The target is the RNase P subunit p30 family protein from Pentapetalae, possibly a single domain of it: MAFFDLNVPYSYPSQSGGKEVAVSVANKLRVKLATKAMELGYVGIAHNHSIGGVMTEKDSCTIPLLTLGSLIKAAPRLSSSVAFHRDLLGVPRSTPFRQYTRVTVKLESKAQCLGLNSGNPVLKSYDIVAVRPMNQYAFDQACTKAEVDIISIDFSNLPFRLMHPTVKAAIKRGVYFEIKYSDLLKDAEKRRQVISNAQLLVDWTKGKNLIISSGSPSVTELRGLFSLLLLLHMDLDGEDNICP

The starting binder is a nanobody: DVQLVESGGGLVQPGGSLRLSCAASGRNSDFNNFGWFRQAPGKEREFVVAIFWGGSTKDAVSLEGRFTISRDNAKNTVYLQINSLRPEDTAVYYCASNELLLKRIFENVNYLDYWGQGTLVTVSS

Predicted structure:
């Protein structure tokens, strides 16, 4: 059984006011997050760039992947574990711990929904395309029409209704729903609401087409899969947990 | 160890048909997605077709419907039916998989971690 964290946040350096020190600090945090994920048993991650405003060509993917050497240097005891894991999977030893690029688009308008297609060159530059719908129209379009891989939902503050037929339509198209476990680290009331809404979604999907991801830039907020199951109060079969 | 084993390759005449099989075996071999790739002599390995959990499929541009993928979940086996074979279809055909279920990943050769040894299809008179 293999697990991925498909939502490890990445921010491009600011072009105005950006500095080499800020880039170096951000890169060190990325290495720490990646090494923590490896220590927790994850076999891969996706670096996620979030777009909250108007998408431009500057949003095209330039995410630098982390080298295996940099990961080993940061956490030397990983070298034998990483080598063993990759040998078990048949992955070449020269290939880094599996890394993907992801973009997440905040989806509000009809025009943004129409732009979610295979012809969009910004979206094509990423391995994974996700959306965060902000209203009912956007959610319905993401579920029924948009050419996306993942629908990321803020279960603590839903700006739309989860409708069984719409969710089933998304599953039929091979779209995944994402639960960010960092949302479960909030106050107790928001945690309960996240669990309640997540349980409804699990029931409708039969545990299929669900992704559990970190969604947090903080190393201290990463959790192992078993701890995630306890936080969600859900019983997930091991084989159905191959993809978060 | 996970093992993908292709079979069914051989010599066929132009216009003929061939059915390839890919059987997955070993520990942790119950993949939900499978893809077929091919590599002609002197060329890069290219995507042909994939089948995903739930039965949806995706094929490479301009295959003209000649390549059909199907699966038998009980046997953990995937099939590639190739019809109206042309000399340019001559290649080694590979079955591949990844544990990640997302469609975009299966088009990129560099992201597929599990490969079979390949089966040769030769189309000649």
């Amino acid at each position: 059984m293999a697990f991925f964290d498909l939502n490890v946040p990445y921010s491009y350096p600011s072009q105005s006011g950006g500095k080499e020190v800020a880039v170096s600090v951000a890169n060190k945090l990325r290495v720490k997050l990646a090494t923590k994920a490896m220590e927790l048993g994850y076999v891969g991650i996706a670096h996620n760039h979030s777009i909250g405003g108007v998408m431009t060509e500057k949003d095209s993917c330039t995410i630098p992947l982390l080298t295996l050497g940099s990961l080993i240097k940061a956490a030397p005891r990983l070298s034998s574990s990483v080598a063993f894991h990759r040998d078990l999977l048949g992955v070449p030893r020269s290939t880094p711990f599996r890394q993907y690029t992801r973009v997440t688009v905040k989806l509000e308008s009809k025009a943004q929904c129409l732009g979610l297609n295979s012809g969009n060159p910004v979206l094509k530059s990423y391995d994974i395309v996700a959306v965060r719908p902000m209203n009912q129209y956007a959610f319905d379009q993401a579920c029924t029409k948009a050419e996306v891989d993942i629908i990321s939902i803020d279960f603590s503050n839903l700006p739309f209704r989860l409708m069984h037929p719409t969710v089933k339509a998304a599953i039929k198209r091979g779209v995944y729903f994402e639960i960010k476990y960092s949302d479960l680290l909030k106050d107790a009331e928001k945690r309960r609401q996240v669990i309640s809404n997540a349980q409804l979604l699990v029931d409708w999907t039969k545990g299929k087409n669900l992704i559990i991801s970190s969604g947090s830039p903080s190393v201290t907020e990463l959790r192992g899969l078993f701890s995630l199951l306890l936080l969600l109060h859900m019983d997930l079969d091991g084989e159905d947990n191959i993809c978060p | 160890d996970v093992q993908l084993v292709e079979s069914g390759g051989g010599l066929v005449q132009p216009g003929g048909s061939l059915r390839l099989s890919c059987a997955a075996s070993g520990r942790n071999s119950d993949f939900n997605n499978f893809g077929w790739f091919r590599q002609a002599p002197g060329k890069e390995r290219e995507f042909v077709v994939a089948i995903f959990w739930g039965g949806s499929t995706k094929d490479a541009v301009s295959l003209e419907g000649r390549f059909t993928i199907s699966r038998d979940n009980a046997k953990n086996t995937v099939y590639l039916q190739i019809n109206s074979l042309r000399p340019e279809d001559t290649a080694v055909y590979y079955c591949a998989s990844n544990e990640l279920l997302l469609k975009r990943i299966f088009e990129n050769v560099n992201y597929l971690d599990y490969w079979g040894q390949g089966t040769l299809v030769t189309v000649s008179s």

The site centres on target strands bearing Arg98, Tyr100, Ile128 and Tyr176, bordered by loops carrying Phe4, Leu6, Asp127 and Asp149. The nanobody reaches it mainly through its CDR3 loop. Numbering is sequential along each chain, not by an antibody scheme.

None of these binders has been made or assayed; structures and outcomes alike are computed. Each round is compared with the parent, the best design so far.

Q: What does I105H+N110H do?

A: Predicted binding is weaker. In the parent, binder Ile105 rests against target Tyr100 and Ile128, and binder Asn110 hydrogen-bonds through its backbone to target Arg98. The variant cannot be placed reliably. Histidine may be too polar for the patch under Ile105, though neither substitution is tested alone.

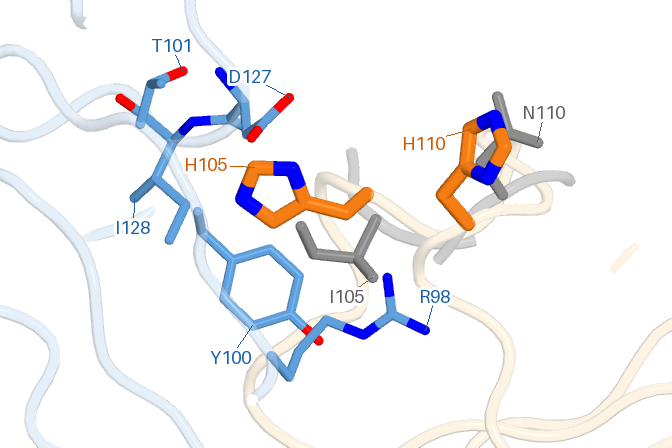
I105H+N110H overlaid on the parent's pose, with old side chains gray, new ones orange, and target residues including Arg98, Tyr100 and Ile128 blue. Dashes in these pictures mark polar contacts in a single prediction; the discussion ignores those that don't recur across predictions.

Q: How does L100N+L101Q fare?

A: Predicted affinity decreases. Binder Leu100 lies against target Phe4, Leu6 and Tyr100, and binder Leu101 against target Tyr176. No dependable pose emerges with the amides, which probably pay to shed water on these greasy surfaces.

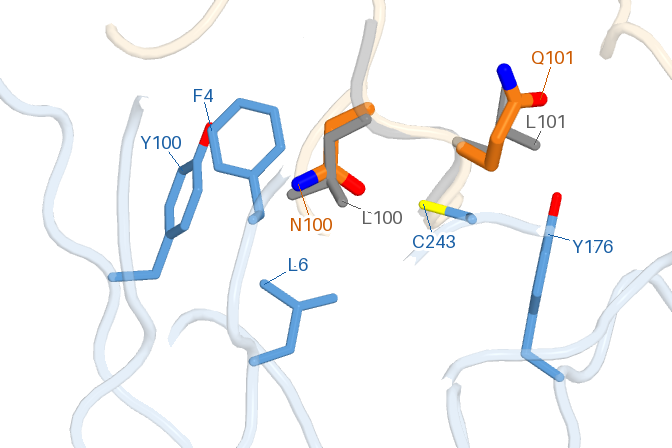
L100N+L101Q beside target Phe4, Leu6, Tyr100 and Tyr176.

Q: What follows from L102P+Y111F?

A: The design is much less likely to bind, by the model. Binder Leu102 contacts target Ile128, Ile150 and Tyr176, while binder Tyr111 touches target Arg98 and Tyr100 and hydrogen-bonds to Asp127. The new contacts are uncertain. Proline could bend the loop and cover less surface, and phenylalanine lacks the hydroxyl for that bond.

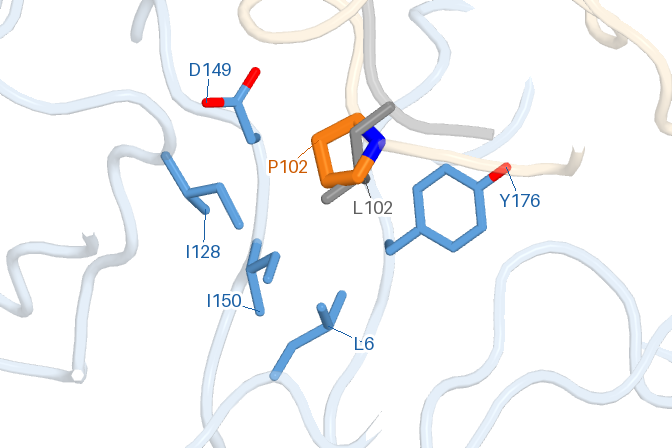
L102P among target Ile128, Ile150 and Tyr176.

Q: What about E99M+I105Y+Y111V?

A: The predicted effect is strongly negative, with no trustworthy pose. Binder Glu99 touches target Ala2, while binder Ile105 and Tyr111 both lean on target Tyr100. Tyrosine at 105 may crowd that shared surface, and valine at 111 offers neither a ring nor a side-chain hydrogen bond.

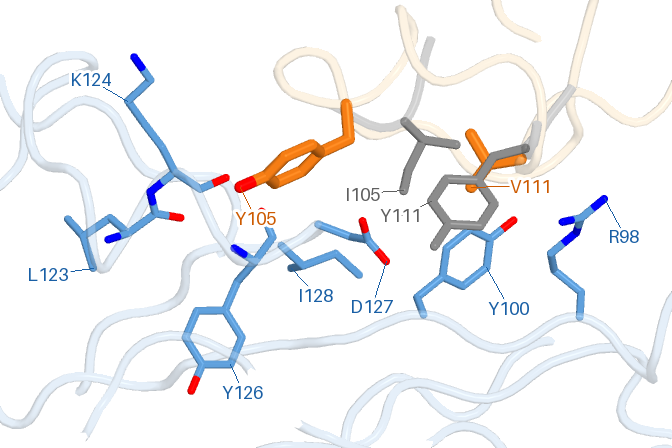
I105Y+Y111V overlaid on the parent's pose, near target Tyr100, Asp127 and Ile128.

Q: What happens with L100F+R104F?

A: Predicted affinity is far lower. Binder Arg104 lies along target Val129 and forms a salt bridge with target Asp149, which phenylalanine cannot do. A ring at binder position 100 stays hydrophobic but might fit poorly. Without a reliable pose, either explanation remains open.

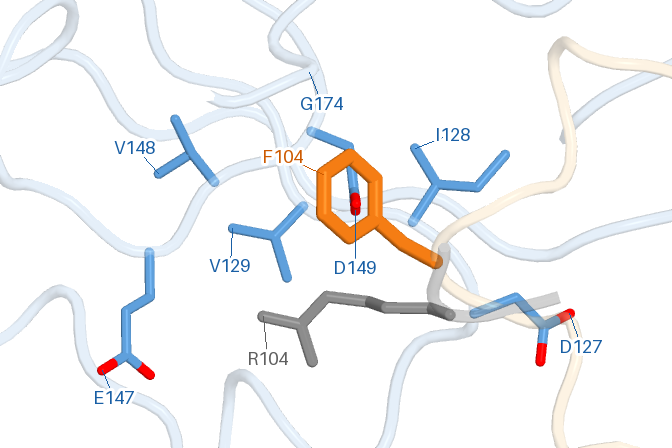
R104F overlaid on the parent's pose, near target Val129 and Asp149.

Q: How does N28Y+L102Y compare with the parent?

A: Predicted binding is much weaker, and the binder's placement is unclear. In CDR1, Asn28 originally hydrogen-bonds to the backbone of target Met1. Tyrosine may disrupt that bond, and at binder position 102 it may be too bulky for the space by target Ile128 and Tyr176.

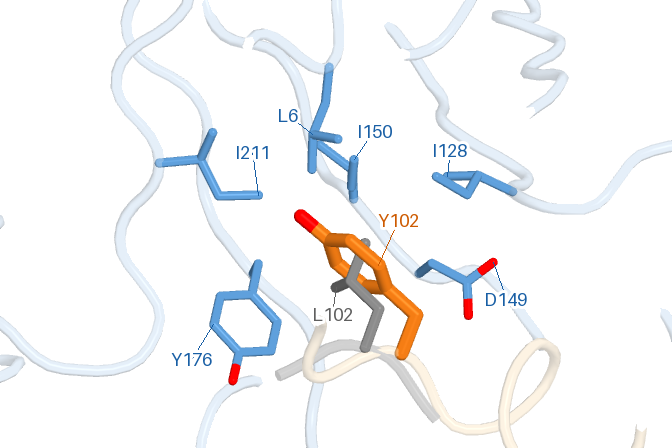
L102Y among target Ile128, Ile150 and Tyr176.

Q: What does G54N do?

A: Predicted affinity decreases. Gly54, in CDR2, has no consistent target contact and the variant has no reliable pose, so contacts do not explain the result. The loop may need glycine's backbone freedom.

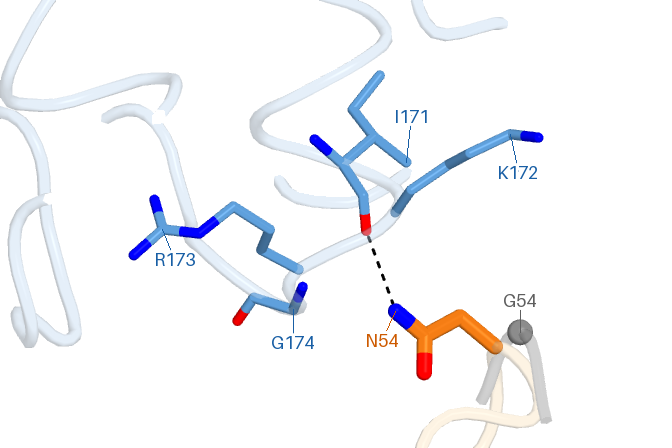
G54N near target Lys172, Arg173 and Gly174.

Q: What comes of L101V+L112I?

A: Predicted binding is stronger, and this becomes the parent. Binder Val101 keeps the contact with target Tyr176. Binder Ile112 gains a backbone hydrogen bond to target Arg98, where leucine had no lasting contact. Binder Arg27, Glu99 and Ile105 also pick up target Gly90, Phe4 and Asp127, respectively. Both new side chains branch close to the backbone and may steady the loop, but their contributions cannot be separated.

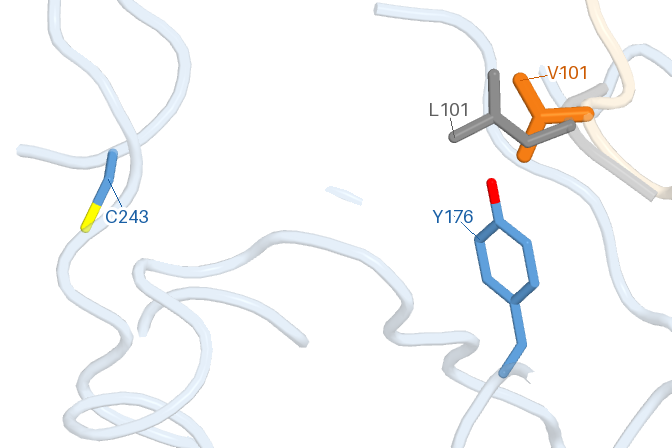
L101V beside target Tyr176 and Cys243.

Q: How does N28V+I112Q fare?

A: Predicted affinity falls sharply. In this parent, binder Asn28 touches target Met1 and hydrogen-bonds to the backbone of target Gly90, a bond valine's side chain cannot make. Glutamine at 112 could keep the backbone bond to target Arg98 but might reshape the loop. The pose is too uncertain to tell.

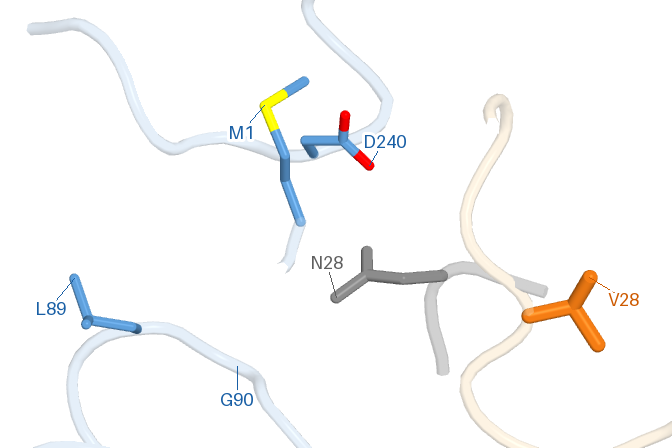
N28V overlaid on the parent's pose, near target Met1 and Gly90.

Q: What about R104W+N110Q?

A: By the model, binding is far less likely, and no clear pose appears. Tryptophan cannot preserve the salt bridge to target Asp149, whereas binder Asn110 bonds to target Arg98 through backbone atoms that glutamine shares. Both rounds replacing Arg104 fare badly, suggesting its charge matters, although each includes another substitution.

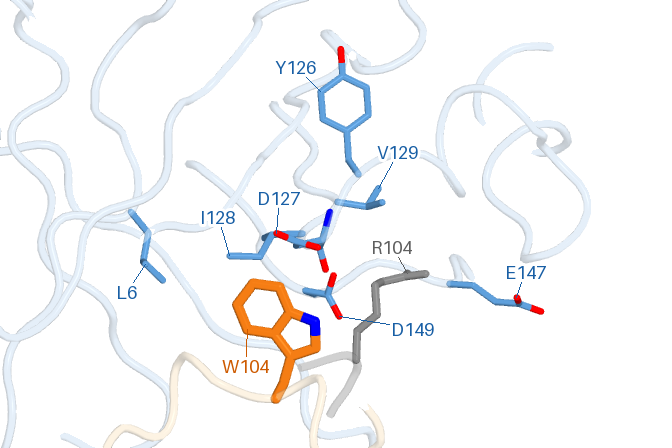
R104W overlaid on the parent's pose, near target Val129 and Asp149.

Q: What follows from V101I+L102N+Y111F?

A: Predicted binding is much weaker, with the new contacts unresolved. Isoleucine is a modest change beside target Tyr176. The likelier costs are a polar asparagine facing target Ile128 and Ile150, and the missing hydroxyl for target Asp127.

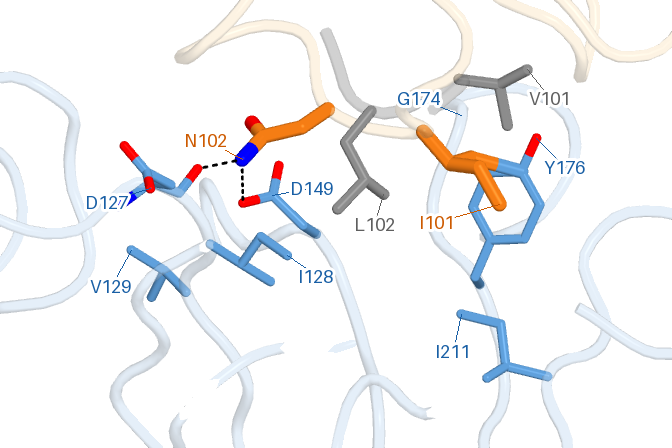
V101I+L102N near target Ile128, Asp149 and Tyr176.

Q: What does Y111H do?

A: Predicted affinity increases, and the substitution is carried forward. Like tyrosine, binder His111 lies against target Tyr100 and Asp127 and hydrogen-bonds to the latter. Target Arg98 gains a salt bridge with binder Glu99 and loses its bond to binder Asn110. A smaller ring that still hydrogen-bonds may fit better; the phenylalanine and valine tried earlier lack that bonding ability.

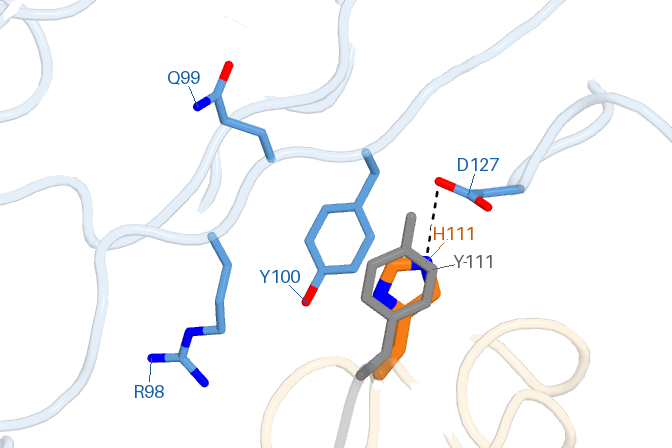
Y111H beside target Arg98, Tyr100 and Asp127.

Q: What happens with R27P+E99R+V101P?

A: The predicted effect is positive, and all three enter the parent. Binder Pro27 touches target Leu88 where arginine touched Gly90, and binder Pro101 stays on target Tyr176. Binder Arg99 still contacts target Ala2 and Phe4, but replaces the salt bridge to target Arg98 with a nearby like charge.

Binder Tyr114 gains a hydrogen bond to the backbone of target Gly90, while binder Asn28, Trp53 and Leu102 lose their packing against target Met1, Lys208 and Ile150, respectively. These mixed changes do not readily explain the gain. The prolines may stiffen their loops in a useful shape.

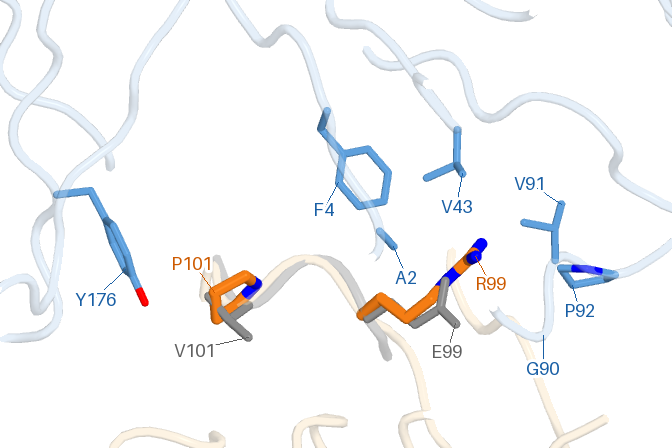
E99R+V101P near target Ala2, Phe4 and Tyr176.

Q: How does I112V compare with the parent?

A: Predicted affinity is essentially unchanged, so Ile112 stays. Valine keeps the backbone bond to target Arg98, and binder Pro27 adds a contact with target Gly90. Isoleucine's extra carbon appears to matter little.

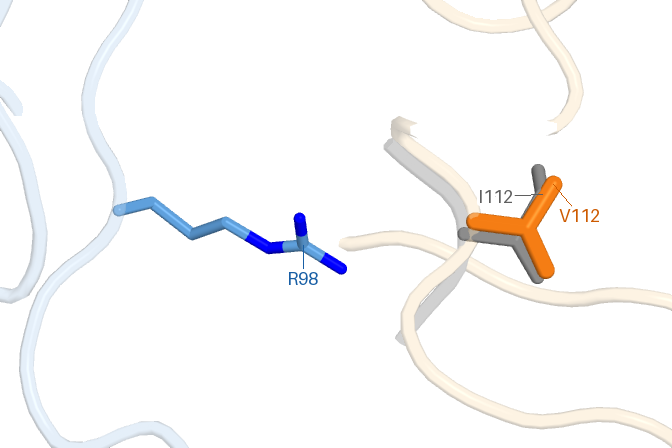
I112V beside target Arg98.

The best design overall carries R27P+E99R+L101P+Y111H+L112I: DVQLVESGGGLVQPGGSLRLSCAASGPNSDFNNFGWFRQAPGKEREFVVAIFWGGSTKDAVSLEGRFTISRDNAKNTVYLQINSLRPEDTAVYYCASNRLPLKRIFENVNHIDYWGQGTLVTVSS

Its predicted binding is much stronger than the starting nanobody's, with moderate confidence in the modelled interface.

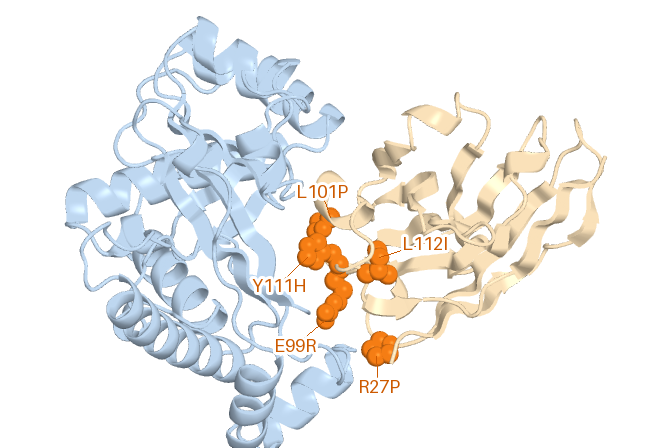
The final complex, with the target pale blue, the binder pale orange and side chains that differ from the start as orange spheres.

Against this target, the predictions favor a CDR3 that combines hydrophobic packing with specific polar partners. Binder Leu100, Leu102 and Ile105 supply aliphatic side chains for target Phe4, Leu6, Tyr100, Ile128 and Tyr176. Binder Arg104 pairs with target Asp149, and binder Asp113, never varied, with target Arg98. Binder position 111 suits a compact ring that can hydrogen-bond to target Asp127; histidine there is the only gain traced to a single substitution. Valine or proline suits binder position 101, and isoleucine or valine suits 112.

The predictions disfavor polar or bulky aromatic replacements at binder positions 100, 102 and 105, removing the charge at 104 or the hydrogen bond at 111, and asparagine in place of Gly54. All but the last of these cautions are inferred from combined substitutions.